User: The target is the molybdopterin synthase sulfur carrier subunit from unclassified Flavobacteriaceae: MEMKLRYFGQLQEATGKKEEVLTEAFETLGNLRNFLVKRYPELNHVNFKIAQDNKIDSDSSSLSGNLIDLLPPFSGG

The starting binder is an antibody Fv: VH: EVQLQQFGAELVKPGASVKISCKASGYTFTDHMMDWVKQSHGKSLEWIGDISPRYGFSVYNQKFKGKATLTVDKSSSTAYMELRSLTSEDTAIYYCARDYHATLDHWGQGTSVTVSS VL: DIVMTQSPSSLSVSAGEKVTMSCKSSQSLLDKTINVNLLAWYQQKPGQPPKLLISGGTTRQSGVPDRFTGSGSGTDFTLTISSVQAEDLAVYYCQNYYKTPLTFGAGTKLELK

Modelled complex:
């Protein structure tokens, strides 16, 4: 299963990417978070949120789609 | 039809700031990031940064941190770039461009910023 | 930052001729997961903004004529125009979109004799 990740704000700087495709399977958003922090250690310094289906979900949520937005802590907007 | 409308010219004094606009139409404004690109006379294109209209987050090329500030107004589908502390090195054409899978698939006409001595 | 180097800086050709221009990156642009080079080509005609021609190293944008072909992989990329027409007079830029900051080559100017 291909999954597209999009990186917003300082997460683009931390990963060096605007977007990326993963083929790994994850049961939960927490599993995805752990994978990303291992791949990009600079993400460990950011309390980032994971959004799917146009909403921010908890780490216990199942992956529900193939498009995931990675968001820094909101400061506005 | 996707369109990004910019106005053609700004003449500004050194040390001042300028805010240029990019009005989007023909697509859902919040579905795509908006990028900004500088083209100096006789030089290549330089990526300034991007902003997400959906989330309000922006990213800057390190060269432009402190120089450029990106904002959006979702209600008018308009992106803005403010350039501060202008010098002659900021004289250039500035484009907005729509992000599509990290490429820039539609571009505005550009705004020419001239910093007078 | 990924440095993009284009050559030659300019070309002067007759209508109907085949042209080839080079773009080299300081690092590989190949996304091994999807087997796609994250390299774009843009055309900029005088007095106009750039226009996206090719993404993924080889994929023509909608409305781009078949005479434009992108090829190459890794660090070495080529844009070929099989039979140059008058409306192809422009500067052509390659662009890295593998890593931020996005970076452009200095351009290859195509002129008609």
């Amino acid at each position: 299963m291909e999954m597209k990740l999009r990186y917003f704000g300082q997460l683009q700087e931390a990963t060096g990417k605007k977007e990326e495709v993963l083929t790994e399977a994850f049961e939960t958003l927490g599993n995805l978070r752990n994978f990303l922090v291992k791949r990009y250690p600079e993400l460990n310094h950011v309390n980032f949120k994971i959004a799917q289906d146009n909403k921010i979900d908890s780490d216990s949520s199942s992956l529900s789609g193939n498009l995931i937005d990675l968001l820094p802590p909101f400061s506005g907007g | 039809e996707v369109q990004l409308q910019q106005f053609g010219a700004e003449l500004v004094k050194p040390g001042a700031s300028v805010k240029i606009s990019c009005k989007a139409s023909g697509y859902t404004f919040t579905d795509h990031m908006m990028d900004w690109v500088k083209q100096s006379h006789g030089k290549s294109l330089e990526w300034i940064g991007d902003i997400s209209p959906r989330y309000g987050f922006s990213v800057y090329n390190q060269k432009f941190k402190g120089k450029a500030t990106l904002t959006v107004d979702k209600s008018s589908s308009t992106a803005y770039m403010e350039l501060r502390s202008l010098t002659s090195e900021d004289t250039a054409i500035y484009y907005c461009a729509r992000d599509y899978h990290a490429t820039l698939d539609h571009w505005g006409q550009g705004t020419s910023v001239t910093v007078s001595s | 930052d990924i440095v993009m180097t284009q050559s030659p800086s300019s070309l002067s050709v007759s209508a109907g001729e085949k042209v080839t221009m080079s773009c080299k990156s300081s690092q590989s642009l190949l996304d091994k997961t999807i087997n796609v080079n994250l390299l774009a080509w843009y055309q900029q005609k005088p007095g106009q903004p750039p226009k996206l021609l090719i993404s993924g190293g080889t994929t023509r944008q909608s409305g781009v004529p078949d005479r434009f072909t992108g090829s190459g992989s890794g660090t070495d990329f080529t844009l070929t125009i099989s039979s140059v027409q008058a409306e192809d007079l422009a500067v052509y830029y390659c662009q890295n979109y593998y890593k931020t900051p996005l970076t452009f080559g200095a351009g290859t100017k195509l002129e008609l004799k």

Where do they meet?

Expert: The modelled site includes a hydrophobic patch around F8 and L71, a helix bearing Q12 and E13, and the lysines K4 and K18. Target residues have no prefix, while H: and L: mark the binder's heavy and light chains, each numbered sequentially. Every structure and outcome here is computed, with nothing measured.

User: What does S to E at position H:58 do?

Expert: The design is level with the start in silico. In this part of CDR-H2, either side chain only grazes G9, so the added charge seems to find no partner. The start remains the current lead.

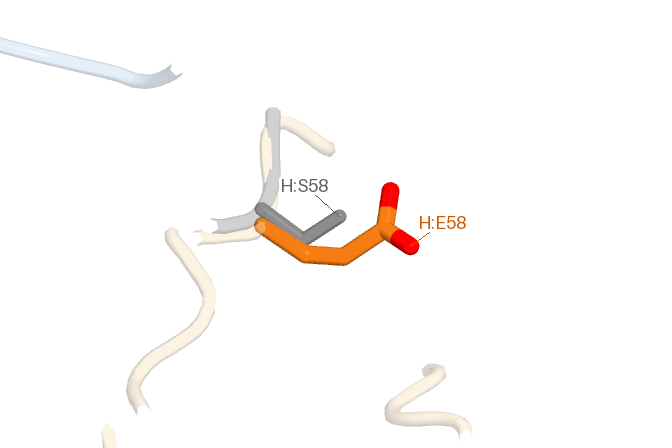
S to E at position H:58, with no target residue near enough to draw; close-ups show old side chains in gray, new ones in orange and target residues in blue. Dashes in these pictures mark polar contacts in a single prediction; some don't hold up in repeat predictions, and the text doesn't count them.

User: And D to L at position H:99, with T to Y at position L:33?

Expert: That is a large predicted loss. H:D99 in CDR-H3 forms a salt bridge with K18, while L:T33 in CDR-L1 brushes V21 and T23. The variant cannot be placed reliably. Removing the charge is a plausible cause, though the bulky tyrosine may contribute.

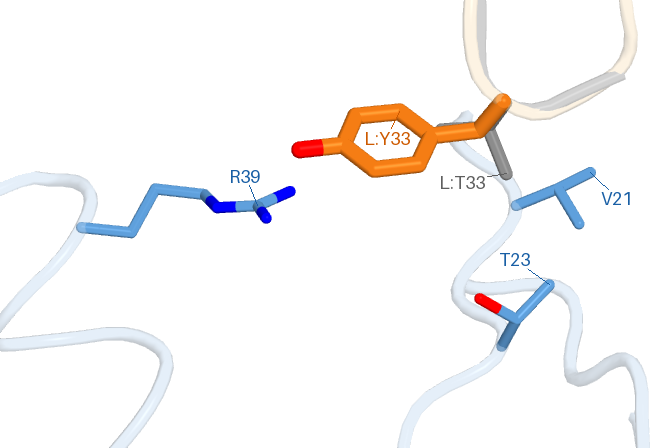
T to Y at position L:33, overlaid on the earlier pose beside V21, T23 and R39.

User: What about R to I at position H:54?

Expert: It underperforms in silico. H:R54 in CDR-H2 hydrogen-bonds to the target's N54, despite lying near the positive R6. Isoleucine's side chain cannot make that bond, which may matter, but the new pose is too uncertain to tell.

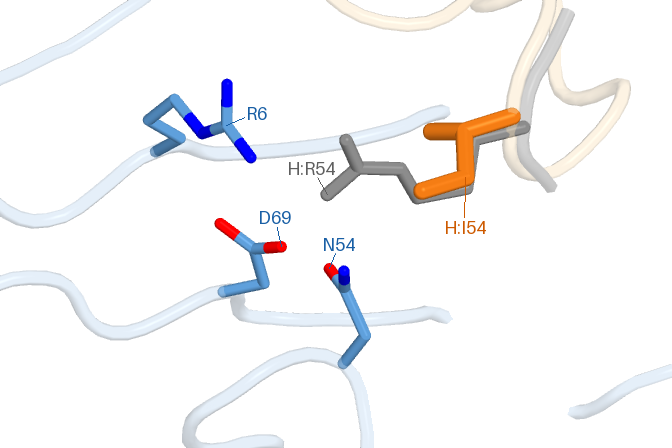
R to I at position H:54, with the target's R6, N54 and D69.

User: How does D to M at position H:50 fare?

Expert: It underperforms by a wide margin in silico. H:D50 in CDR-H2 hydrogen-bonds to Q12 and forms a salt bridge with K18. Methionine yields no dependable pose, probably because a neutral, greasy side chain replaces neither interaction.

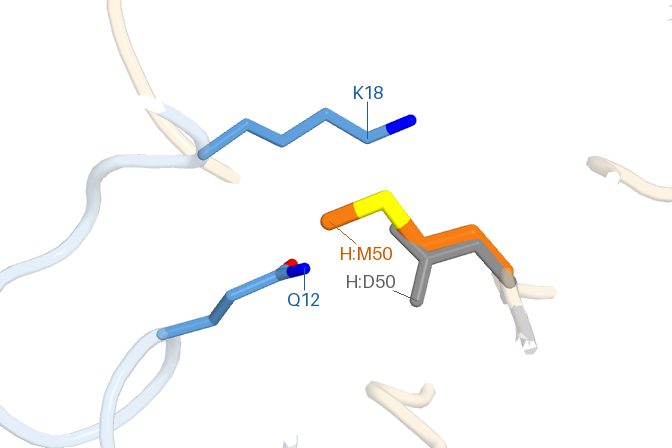
D to M at position H:50, overlaid on the earlier pose beside Q12 and K18.

User: What comes of Y to L at position H:55, plus Y to F at position L:98?

Expert: A large predicted loss follows. H:Y55 in CDR-H2 rests against F8, D69 and L71 and hydrogen-bonds to D69, whereas L:Y98 in CDR-L3 skims G16 and K17. The new arrangement is unresolved. Losing the H:55 ring and its bond seems the likelier cause, but the mutations are not separated.

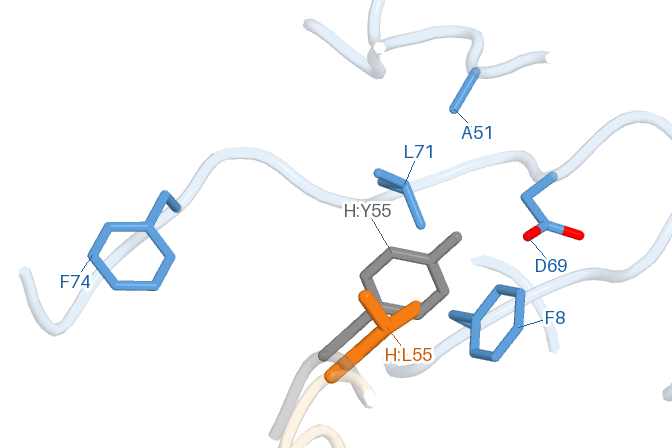
Y to L at position H:55, with F8, D69 and L71.

User: And D to E at position H:35, with V to I at position H:59?

Expert: This pair underperforms heavily in silico. H:D35 in CDR-H1 makes another salt bridge to K18, and H:V59 in CDR-H2 lies against G9 and Q12. Both mutations keep the chemistry and add a carbon, so crowding is possible, though there is no trustworthy pose to confirm it.

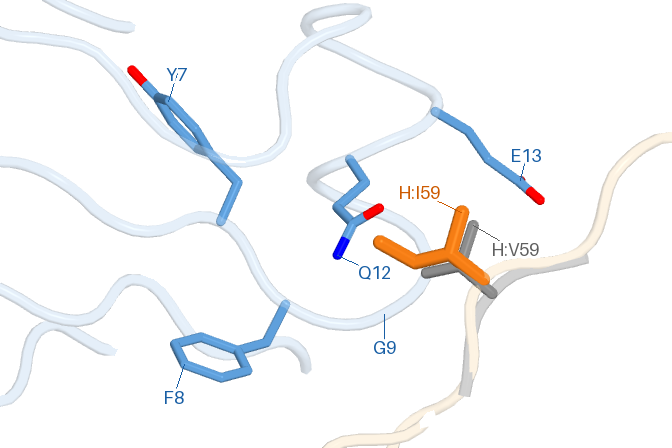
V to I at position H:59, overlaid on the earlier pose near G9, Q12 and E13.

User: What does Y to W at position H:55 do?

Expert: It outperforms the start in silico and becomes the current lead. Tryptophan keeps the packing on F8, D69 and L71 and the hydrogen bond to D69, and also reaches A51 and N54. Next door, H:R54 now nestles against N54. The larger ring appears to cover more of the patch while still offering a hydrogen-bond donor.

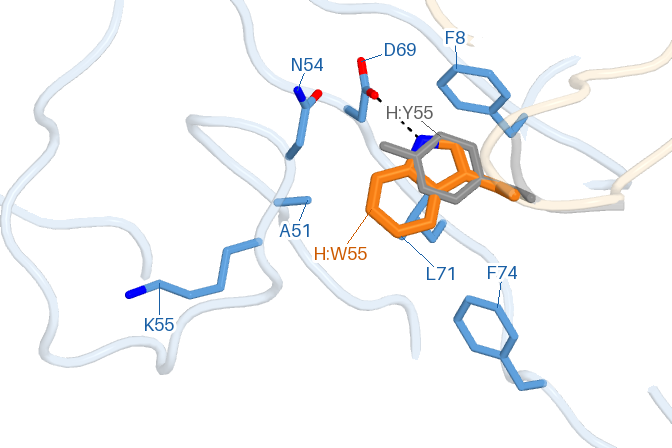
Y to W at position H:55, with F8, A51, N54, D69 and L71.

User: How about D to Q at position H:35, with T to N at position L:100?

Expert: Against the current lead, the predicted loss is large. Glutamine lacks the charge that pairs H:D35 with K18. L:T100 in CDR-L3 bonds to G16 backbone to backbone, which asparagine could in principle preserve. That points toward H:35, but only tentatively, as the variant has no reliable placement.

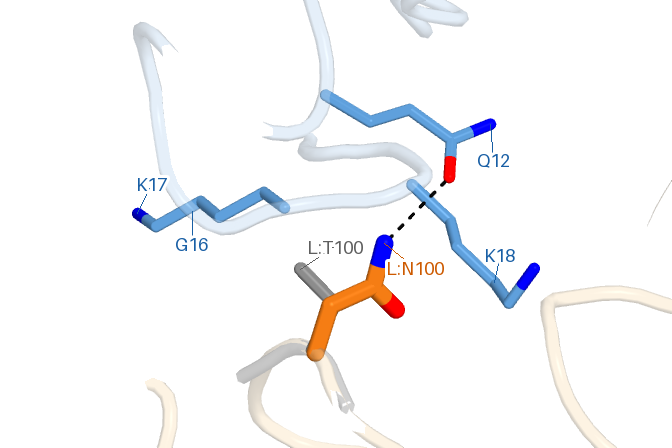
T to N at position L:100, with Q12, G16, K17 and K18.

User: And W to N at position H:55?

Expert: The design underperforms sharply in silico. No convincing pose emerges, and asparagine, although able to hydrogen-bond, is presumably too small and polar to replace a ring spanning F8, A51 and L71.

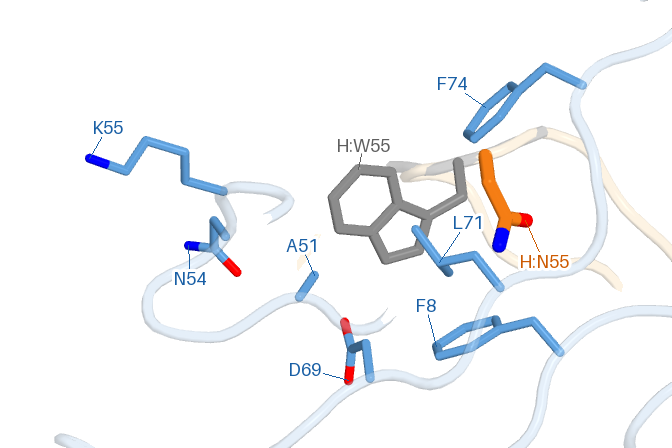
W to N at position H:55, overlaid on the earlier pose near F8, A51, D69 and L71.

User: What happens with R to K at position H:54?

Expert: It gives a predicted loss. Lysine keeps the hydrogen bond to N54, stays near R6 and adds a salt bridge with D69. However, neither it nor H:W55 now packs against N54. Arginine's broad, flat tip may support a fit that charge alone does not.

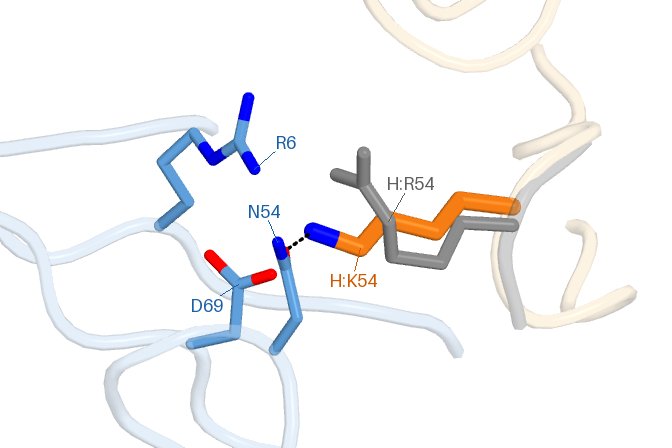
R to K at position H:54, with the target's R6, N54 and D69.

User: And R to P at position H:54?

Expert: Here the predicted loss is large. Proline removes the side chain that engages N54 and restricts the backbone beside H:W55. It may distort the loop, but the complex is too uncertain to show this.

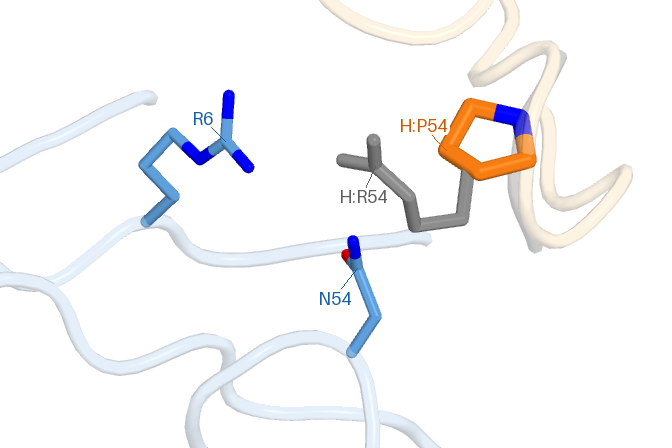
R to P at position H:54, with the target's R6 and N54.

User: What about H to D at position H:101, with K to E at position L:32?

Expert: Together they bring a predicted gain, and both join H:W55 in the current lead. In CDR-H3, histidine's hydrogen bond and packing with K4 give way to a salt bridge, although the aspartate is near the negative E19. Position L:32 in CDR-L1 has no stable target contact before or after. The new charge pair is an appealing explanation, but neither mutation is tested alone.

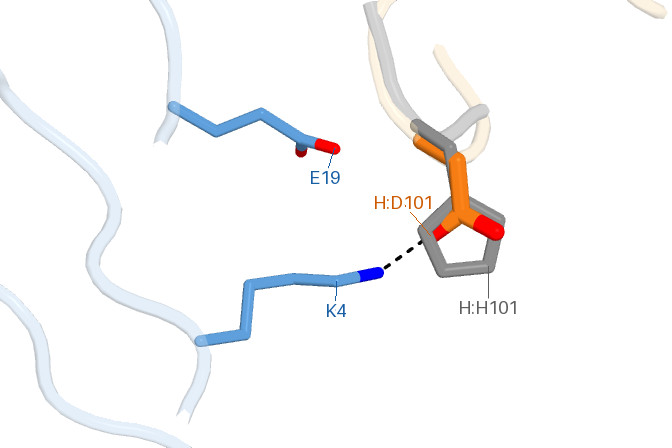
H to D at position H:101, with K4 and E19.

User: How do D to S at position H:99 and I to P at position L:34 fare?

Expert: They underperform the current lead in silico. Serine trades the K18 salt bridge for a hydrogen bond, while proline in CDR-L1 keeps isoleucine's contact with V21. Elsewhere, H:A102 gains a backbone hydrogen bond to E19 and L:K99 meets G16, but L:D31 nears the like-charged E20 and H:F57 loses touch with G9. Weaker pairing with K18 is one possible cause among these shifts.

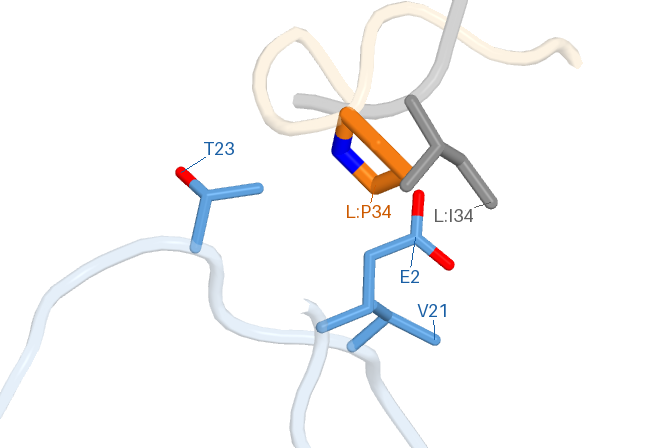
I to P at position L:34, with E2, V21 and T23.

User: And F to W at position H:57, with Y to F at position L:98?

Expert: The result is a predicted loss. H:F57 in CDR-H2 sits against F8, G9, L71, P72 and F74, and tryptophan keeps all but L71. Position L:98 still only skims G16 and K17. The larger ring may fit less well, though an effect of the missing tyrosine hydroxyl cannot be excluded.

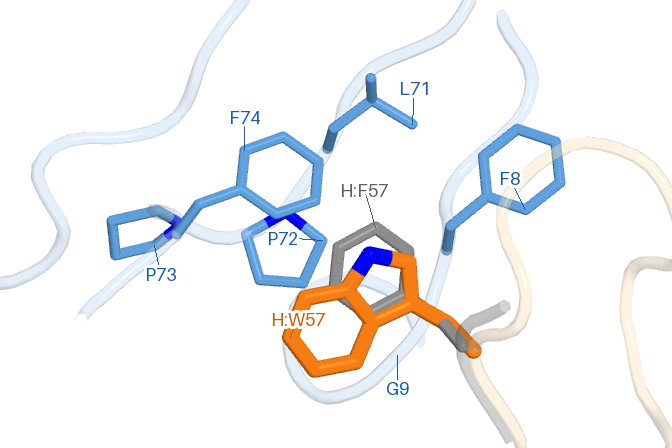
F to W at position H:57, with F8, G9, L71, P72 and F74.

User: What does T to I at position L:100 do?

Expert: It outperforms the current lead in silico and is carried forward. The backbone hydrogen bond with G16 survives, and isoleucine adds packing against Q12, E13 and G16. Even polar residues have carbon-rich stretches, which a larger nonpolar side chain can plausibly cover.

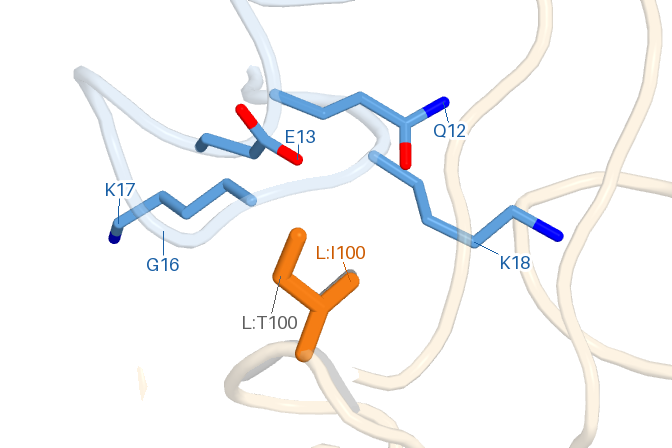
T to I at position L:100, with Q12, E13 and G16.

User: And R to S at position H:54, with D to A at position H:101?

Expert: This design underperforms greatly in silico. Serine makes no lasting target contact, and alanine merely brushes K4 and E19, so the N54 hydrogen bond and K4 salt bridge both disappear. H:W55 also picks up F74 but loses its packing on D69. Either shortened side chain could contribute.

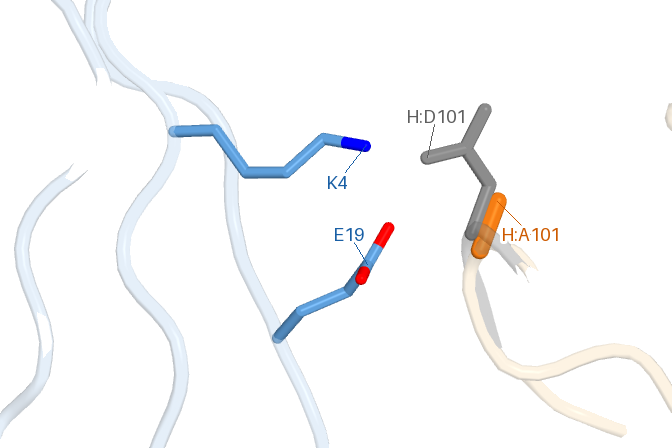
D to A at position H:101, with K4 and E19.

User: Which design comes out best overall?

Expert: The one carrying H:W55, H:D101, L:E32 and L:I100, a large predicted gain over the start with a confidently modelled interface: VH: EVQLQQFGAELVKPGASVKISCKASGYTFTDHMMDWVKQSHGKSLEWIGDISPRWGFSVYNQKFKGKATLTVDKSSSTAYMELRSLTSEDTAIYYCARDYDATLDHWGQGTSVTVSS VL: DIVMTQSPSSLSVSAGEKVTMSCKSSQSLLDETINVNLLAWYQQKPGQPPKLLISGGTTRQSGVPDRFTGSGSGTDFTLTISSVQAEDLAVYYCQNYYKIPLTFGAGTKLELK

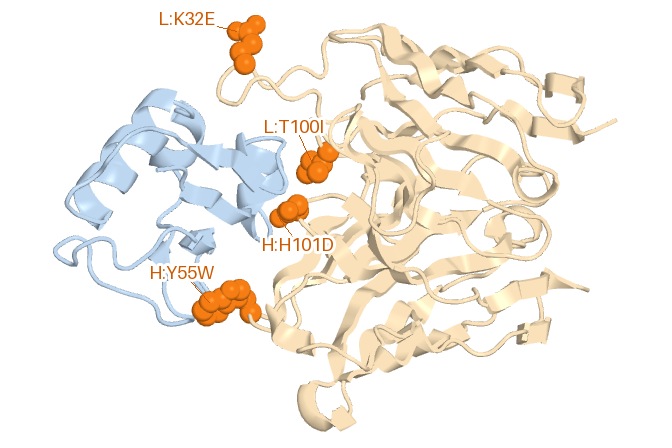
The final complex, with the target in pale blue, the binder in pale orange and side chains that differ from the start as orange spheres.

User: So what does this target want from a binder?

Expert: The predictions favor aromatic rings over the F8 and L71 patch, with tryptophan at H:55 and phenylalanine at H:57, and arginine at H:54 against N54. They favor aspartates at H:35, H:50 and H:99 around K18, and isoleucine at L:100 beside Q12, E13 and G16. Aspartate at H:101 probably suits K4, although the evidence there, as at H:35, H:57 and H:99, comes from paired mutations. They argue against stripping negative charge from around K18, putting a small side chain at H:55, or replacing H:R54, even with lysine.